The target is a metal-sensing transcriptional repressor from Actinomycetota, or possibly one domain of it: MVTAPPPPRSRSPVKFPDDVSDDVRLRLRRLEGQIRGLQRMLDEGQDCESIVTQLAAAKAALDRVGYRLVAAGMRHCARLEPDAPADDETGLDVEDLEKLFLKLS

The starting design is an 80-residue minibinder: GPSPREELLALARRLLRLVFPPDATDEEVDRVLKHIVRVAEKAAEAAKKVKPPPGEEEDDEIFFIALLRAARRIRRRRAA

Predicted complex (target, then binder):
């Protein structure tokens, strides 16, 4: 049996700026309420169209969180010079951004 | 050096190319990118009519939504 590939190299933690993180936390708190609302609609026996409509809204809200995160990463990386080291505040580089983009695409 | 807008577009092109076939030409990728820019500009203009002028943060979000939607369409077509 061929040996397993080596584990990926450890990297410094990647962080988003505080204002981005705060906005995302607020959006996620609102999404949490939307999910609880969905649970109540199921418990109340609301019709399928109403439930699927609210599910679609919750899905769209979560998608927008992802958009906010990667858009912030794109703006950040647009200020970096080619081959420059990751910014000290965030630790984010272009390769990190590429991985995030592929996860959302 | 390049302007912040030029740097953003270069990153967008780099990201967009990740979902194209490896042999796609620069012209094919640039054509899609130009379309994405036009879509995002129209959406940003429409957003101004609904609320106070959007800031740079909202314009970035609008642009990324257009970029991601185009990337998803390309991936779906390649999977078909």
């Amino acid at each position: 049996m061929v040996t397993a590939p080596p584990p990926p190299r450890s990297r410094s933690p990647v962080k988003f700026p505080d204002d981005v993180s705060d906005d995302v936390r607020l959006r996620l708190r609102r999404l949490e309420g939307q999910i609880r609302g969905l649970q109540r609609m199921l418990d109340e026996g609301q019709d399928c169209e109403s439930i699927v409509t609210q599910l679609a809204a919750a899905k769209a809200a979560l998608d927008r969180v992802g958009y906010r995160l990667v858009a912030a990463g794109m703006r950040h990386c647009a200020r970096l010079e080619p081959d420059a080291p990751a910014d000290d505040e965030t630790g984010l580089d272009v390769e990190d951004l590429e991985k995030l983009f592929l996860k959302l695409s | 050096g390049p302007s912040p807008r030029e740097e953003l577009l270069a990153l967008a092109r780099r990201l967009l190319r990740l979902v194209f076939p490896p042999d796609a030409t620069d012209e094919e990728v640039d054509r899609v990118l130009k379309h994405i820019v036009r879509v995002a500009e129209k959406a940003a203009e429409a957003a101004k009519k609904v609320k106070p002028p959007p800031g740079e943060e909202e314009d970035d979000e609008i642009f990324f939504i257009a970029l991601l939607r185009a990337a998803r369409r390309i991936r779906r077509r390649r999977a078909a």

The site is mostly helical. It combines a hydrophobic patch, including the target's Val70, Met74, Val94, Leu97, Phe101, Leu102 and Leu104, with Tyr67, Glu98 and the basic residues Arg27, Arg64, Arg68, Arg75 and Arg79. The binder, which carries every mutation below, meets it with helices 1 and 3. All complexes here are modeled, and all outcomes are predicted rather than measured.

## Round 1

With alanine in place of both Leu11 and Glu57, the design ranks about level with the start, which remains the current lead. Leu11 lies against the target's Met74, Cys77, Ala78, Val94 and Leu97, while alanine reaches only Ala78. Ala57 hardly meets the target's Arg68. A new backbone hydrogen bond from binder Pro4 to target Arg75 may offset some of the lost packing.

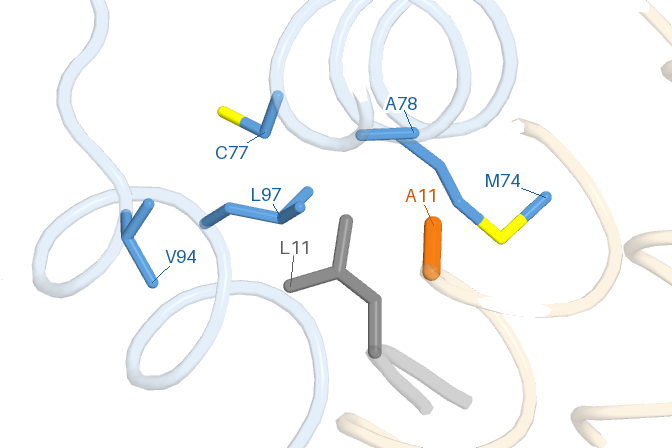
Alanine in place of Leu11 near target Met74, Ala78 and Val94, with the old side chain gray, the new one orange and target residues blue. Here and below, any dashes link polar atoms that lie close in one sampled model; the text counts only contacts that most of the models share.

## Round 2

Tyrosine in place of Arg14 and Ile65, arginine in place of Glu61 and leucine in place of Ala71 together rank far lower, with no reliable placement on the target. Arg14 normally pairs with target Glu98, and Glu61 with target Arg27 and Arg64. Putting a positive charge beside those arginines is a plausible cause, though the mutations cannot be separated.

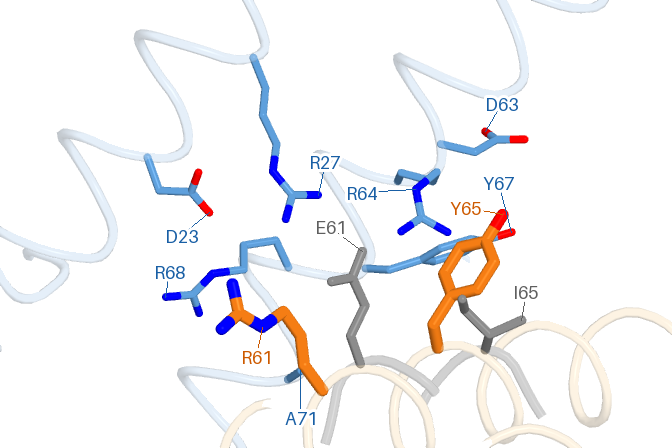
Arginine in place of Glu61 and tyrosine in place of Ile65, overlaid on the earlier pose near target Arg27, Arg64 and Tyr67.

## Round 3

Leucine in place of Ala12 and alanine in place of Leu18 send the design far down the ranking, and its docking becomes uncertain. Shortening Leu18 probably uncovers the target's Glu98 and Leu102. The larger residue 12, where alanine only grazes target Met74, could also cause crowding.

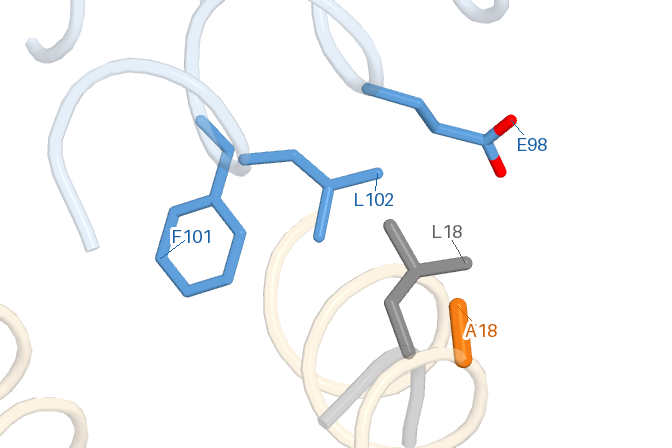
Alanine in place of Leu18, overlaid on the earlier pose near target Glu98, Phe101 and Leu102.

## Round 4

Given methionine in place of Leu8 and isoleucine in place of Val19, the design ranks higher and becomes the current lead. Met8 keeps leucine's partners on the target, Met74, Arg75 and Ala78, and its flexible chain may fit them more easily. Ile19 rests on target Phe101, which valine only skims. Either could account for the gain.

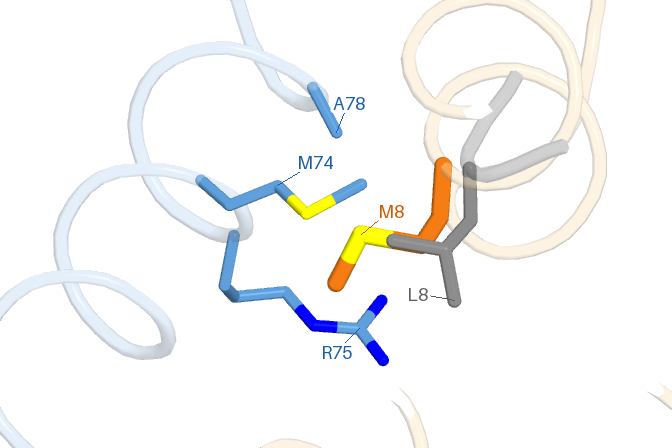
Methionine in place of Leu8, beside target Met74, Arg75 and Ala78.

## Round 5

This round puts phenylalanine in place of Met8, alanine in place of Leu11, tyrosine in place of Glu57 and isoleucine in place of Leu67, and it ranks far lower. No dependable complex emerges. Binder residues 8, 11 and 67 all touch the target's Met74, so reshaping them together may spoil that shared packing.

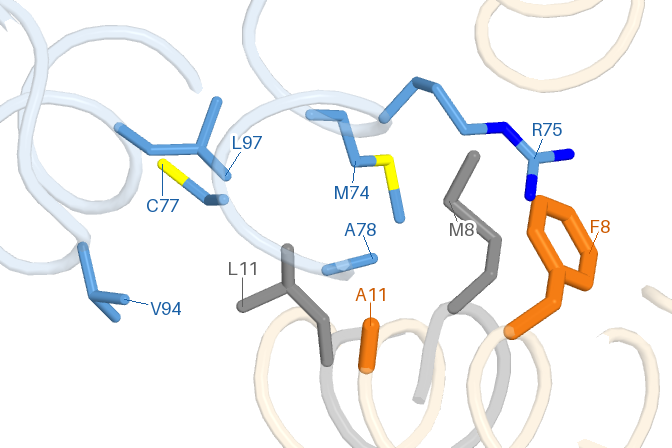
Alanine in place of Leu11 and phenylalanine in place of Met8, overlaid on the earlier pose near target Met74, Arg75 and Ala78.

## Round 6

Valine in place of Ile65 ranks far below the current lead, leaving the binder's position unresolved. Ile65, on helix 3, sits against the target's Arg64 and Tyr67. Valine is just one carbon smaller, which suggests that reach matters here, but the contacts do not explain so large a fall.

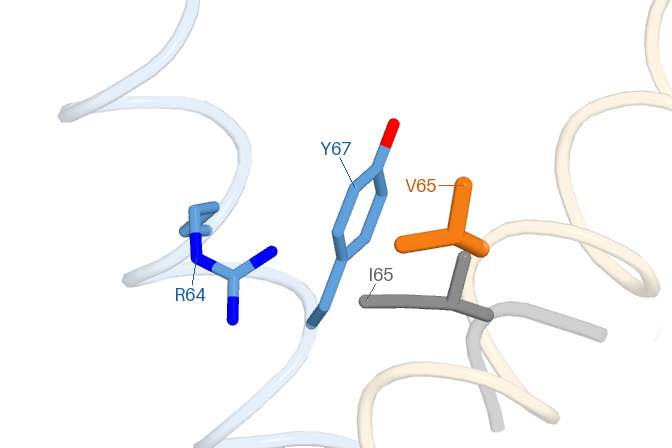
Valine in place of Ile65, beside target Arg64 and Tyr67.

## Round 7

With glycine in place of Leu15 and glutamine in place of Glu57, the ranking drops steeply and no trustworthy pose remains. Leu15 fills the space among the target's Met74, Glu98 and Phe101. Glycine would empty it and loosen helix 1, making it the likelier culprit, since losing Glu57 is tolerated in round 1.

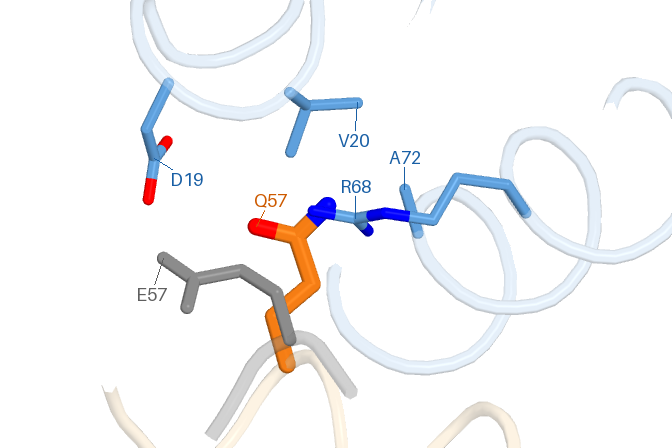
Glutamine in place of Glu57, overlaid on the earlier pose near target Asp19 and Arg68.

## Round 8

Glutamine in place of Glu7 and Arg14, lysine in place of Leu11 and aspartate in place of Arg72 rank far lower, without a convincing complex. Lys11 would bring a charge into the hydrophobic patch, and Gln14 cannot keep the salt bridge to target Glu98. Asp72 cannot donate arginine's hydrogen bond to the backbone of target Leu104. Any of these could contribute.

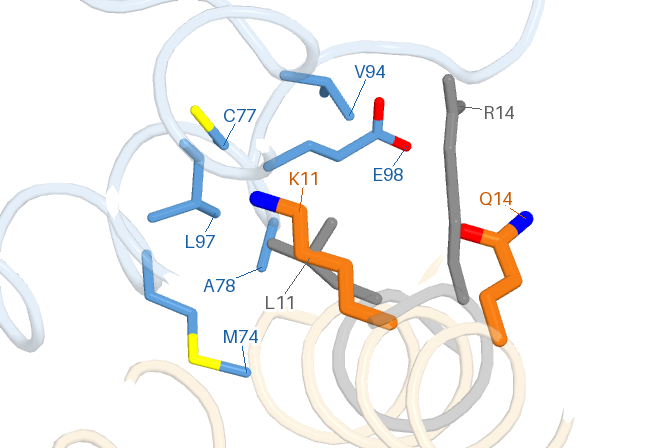
Lysine in place of Leu11 and glutamine in place of Arg14, overlaid on the earlier pose near target Met74, Val94 and Glu98.

## Round 9

The design with isoleucine in place of Glu7 and serine in place of Met8 ranks lower. Ile7 still touches the target's Ala78, but the small, polar Ser8 only brushes Met74 and Ala78. Binder Glu56 also loses a salt bridge to target Arg79. Poorer filling at position 8 is a reasonable explanation, though it is not tested alone.

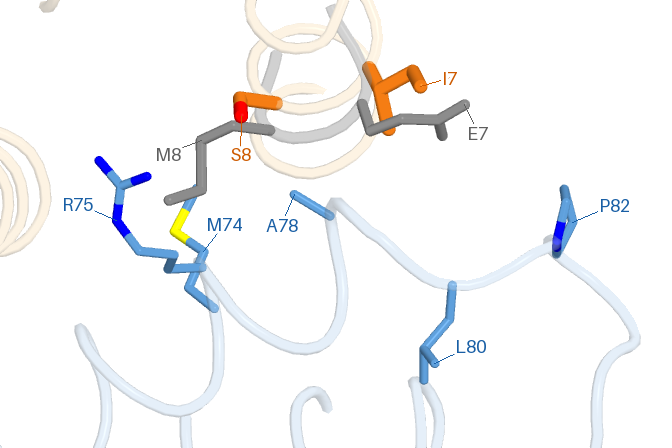
Serine in place of Met8 and isoleucine in place of Glu7, beside target Met74, Arg75 and Ala78.

## Round 10

Glutamate in place of Pro4 ranks higher, and this variant takes over as the current lead. Proline, near the start of helix 1, makes only glancing contact with the target's Arg75 and Ala78. Glutamate forms salt bridges with target Arg75 and Arg79 and lies along the latter. As the sole mutation, it earns the credit, most likely through charge pairing.

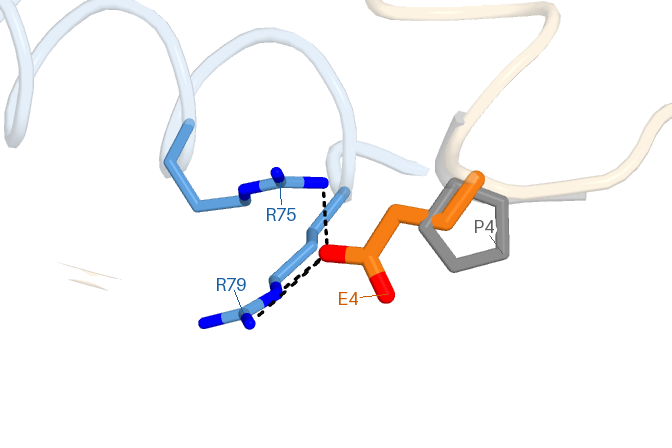
Glutamate in place of Pro4, beside target Arg75 and Arg79.

## Round 11

Asparagine in place of Glu61 ranks far lower, and the binder has no clear seat on the target. Glu61 bridges the target's Arg27 and Arg64 and leans on Arg68. Asparagine is shorter and neutral, so this result, consistent with round 2, suggests that the arginine cluster needs an acid within reach.

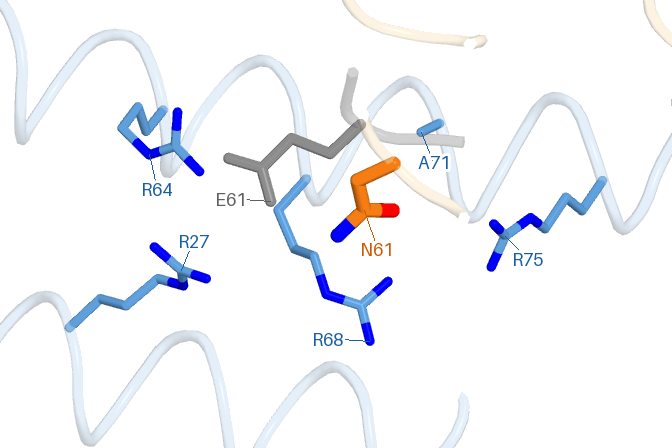
Asparagine in place of Glu61, beside target Arg27, Arg64 and Arg68.

## Round 12

Aspartate in place of Glu4 and tryptophan in place of Leu11 leave the design ranked far lower, with its pose in doubt. Aspartate keeps the charge but may fall short of target Arg75 and Arg79. Tryptophan may be too bulky for the space among target Met74, Cys77, Ala78 and Val94.

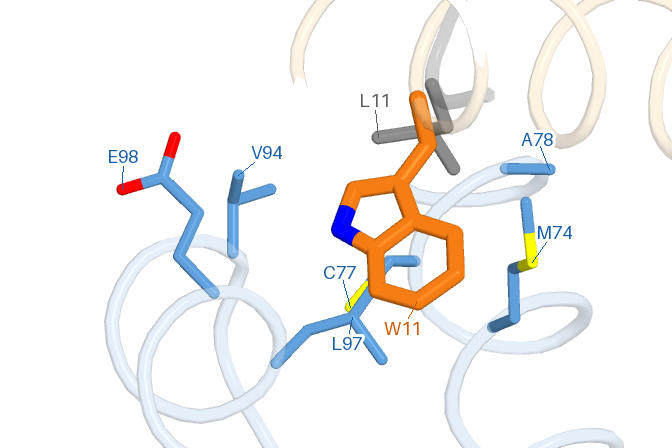
Tryptophan in place of Leu11, overlaid on the earlier pose near target Met74, Cys77, Ala78 and Val94.

## Round 13

Combining valine in place of Glu4, asparagine in place of Leu15, leucine in place of Ile65 and tyrosine in place of Arg72 ranks far lower. No binding mode is well supported. Val4 cannot form salt bridges, Asn15 would set a polar group against target Met74 and Phe101, and the other mutations alter the partners of target Tyr67. The blame cannot be divided.

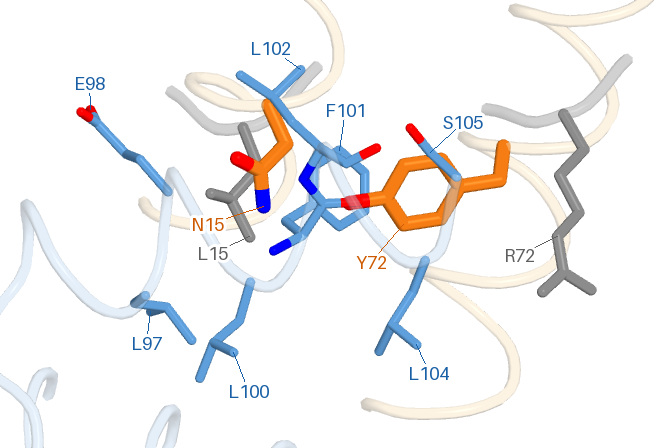
Tyrosine in place of Arg72 and asparagine in place of Leu15, overlaid on the earlier pose near target Phe101, Leu104 and Ser105.

## Round 14

Isoleucine in place of Leu15 and glutamine in place of Asp60 also rank far lower, and the docking is unreliable. Isoleucine branches closer to the backbone than leucine and may fit target Met74 and Phe101 poorly. Neutral Gln60 would forfeit the salt bridge to target Arg75.

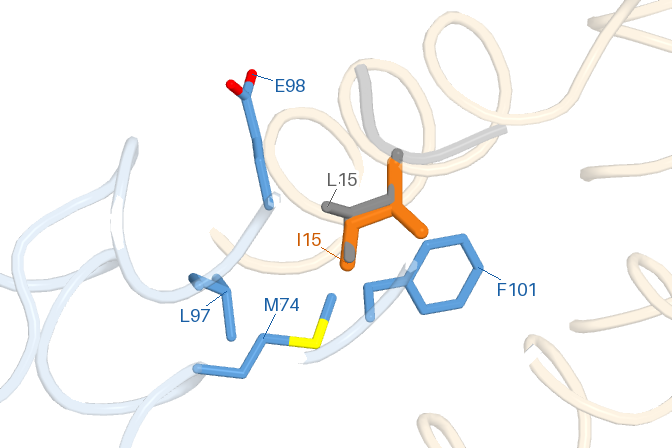
Isoleucine in place of Leu15, overlaid on the earlier pose near target Met74, Glu98 and Phe101.

## Round 15

With glutamate in place of Arg72, the design ranks far beneath the current lead. Arg72 hydrogen-bonds to the target's Tyr67 and Leu104 backbone and rests on Ser105, whereas glutamate makes no lasting contact. A long hydrogen-bond donor appears to suit this end of the target helix, where backbone carbonyls would disfavor an acid.

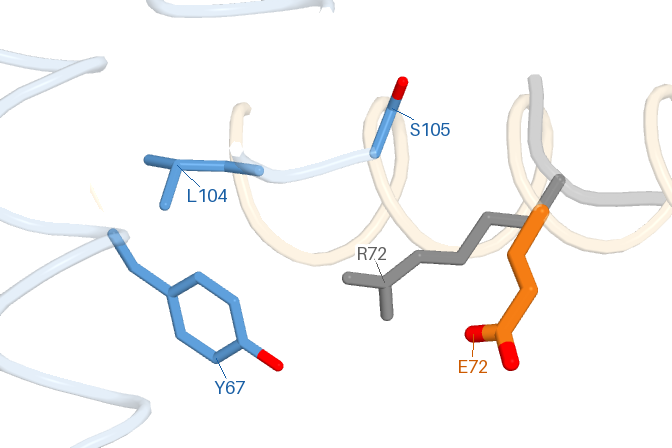
Glutamate in place of Arg72, beside target Tyr67, Leu104 and Ser105.

## Round 16

Tryptophan in place of Leu11, paired with valine in place of Ala71, ranks far lower and yields no credible pose. Ala71 already touches target Phe101, so valine may crowd it. Tryptophan at 11 and a larger residue at 71 have each now appeared in two steep falls, though never alone.

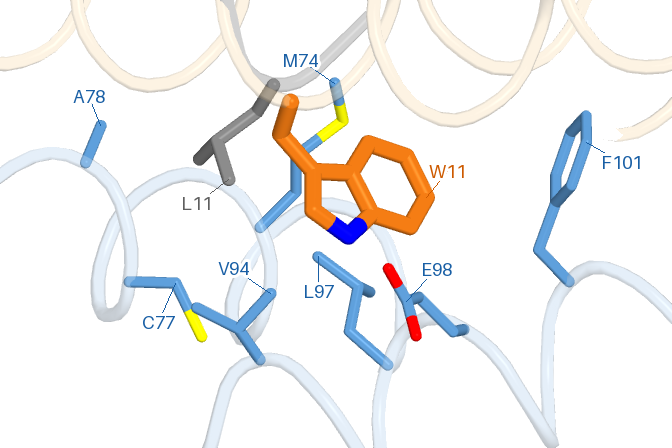
Tryptophan in place of Leu11, overlaid on the earlier pose near target Met74, Val94 and Phe101.

## Round 17

Glutamate in place of Arg5 and glycine in place of Glu7 rank higher, giving a new current lead. Arg5 has no stable partner on the target, while Glu5 forms a salt bridge with target Arg75. Gly7 mostly withdraws from target Ala78, and binder Glu56 loses its bridge to target Arg79. The added charge pairing probably outweighs these losses, although the mutations are not separated.

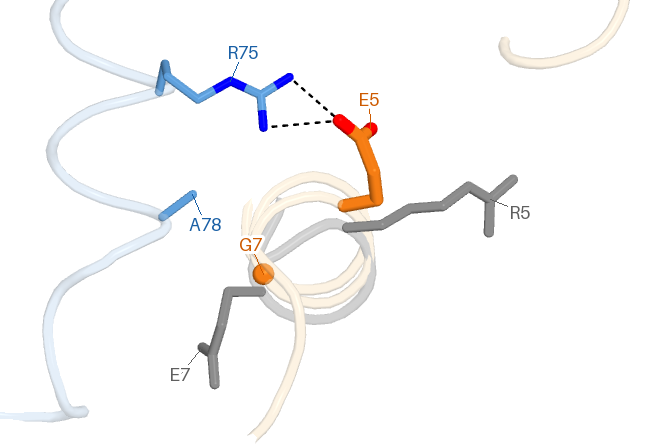
Glycine in place of Glu7 and glutamate in place of Arg5, beside target Arg75 and Ala78.

## Round 18

Valine in place of Ile19, glycine in place of Glu57, aspartate in place of Glu58 and lysine in place of the binder's Arg75 rank higher, and all are carried forward. Gly57 removes an acid close to target Asp19, and binder Glu56 regains target Arg79. Lys75 keeps the hydrogen bond to the backbone of target Leu102. However, Val19 gives up packing on target Phe101 and Asp58 approaches the like-charged target Asp23, so the contacts do not clearly explain the gain.

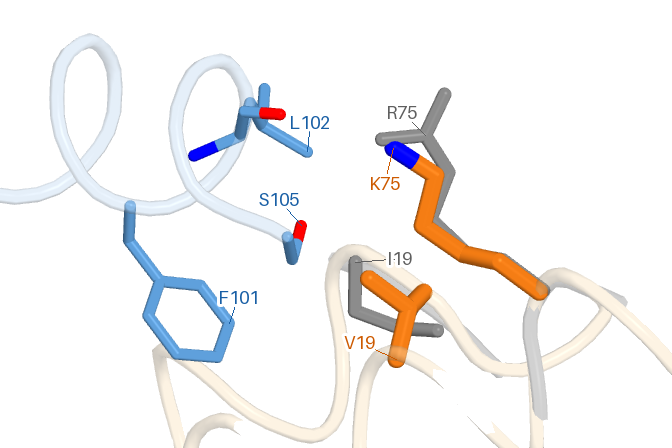
Lysine in place of binder Arg75 and valine in place of Ile19, beside target Phe101, Leu102 and Ser105.

## What the predictions favor

The round 18 design is the overall best, ranking far higher than the start with a confidently modeled interface: GPSEEEGMLALARRLLRLVFPPDATDEEVDRVLKHIVRVAEKAAEAAKKVKPPPGEGDDDEIFFIALLRAARRIKRRRAA

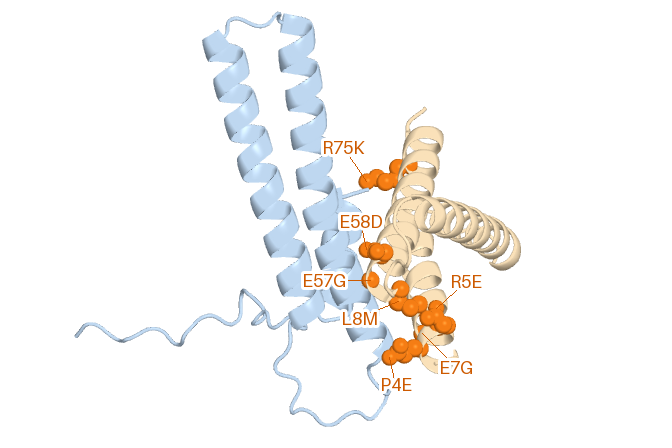
The final complex, with the target pale blue, the binder pale orange and side chains that differ from the start as orange spheres.

The predictions favor a hydrophobic center. On helix 1, binder Met8, Leu11, Leu15 and Leu18 cover the surface running from target Met74 to Leu102. On helix 3, Phe64, Leu67, Leu68 and Ala71 gather around target Phe101, and Ile65 meets target Tyr67. Phe64 and Leu68 are never mutated, so their role is inferred from contacts alone.

Around that center, the predictions favor complementary charges and hydrogen bonds. Binder acids at 4, 5, 56 and 60 face target Arg75 and Arg79, and Glu61 faces the cluster around target Arg27. Binder Arg14 pairs with target Glu98, while Arg72 and Lys75 donate hydrogen bonds to the target's final helical turn. Binder positions 7, 19 and 57 appear more forgiving.

The clearest things to avoid, each tested alone, are valine at 65, asparagine at 61 and glutamate at 72. Combined mutations also argue, less firmly, against serine at 8, bulk or charge at 11, replacing Leu15 and enlarging Ala71.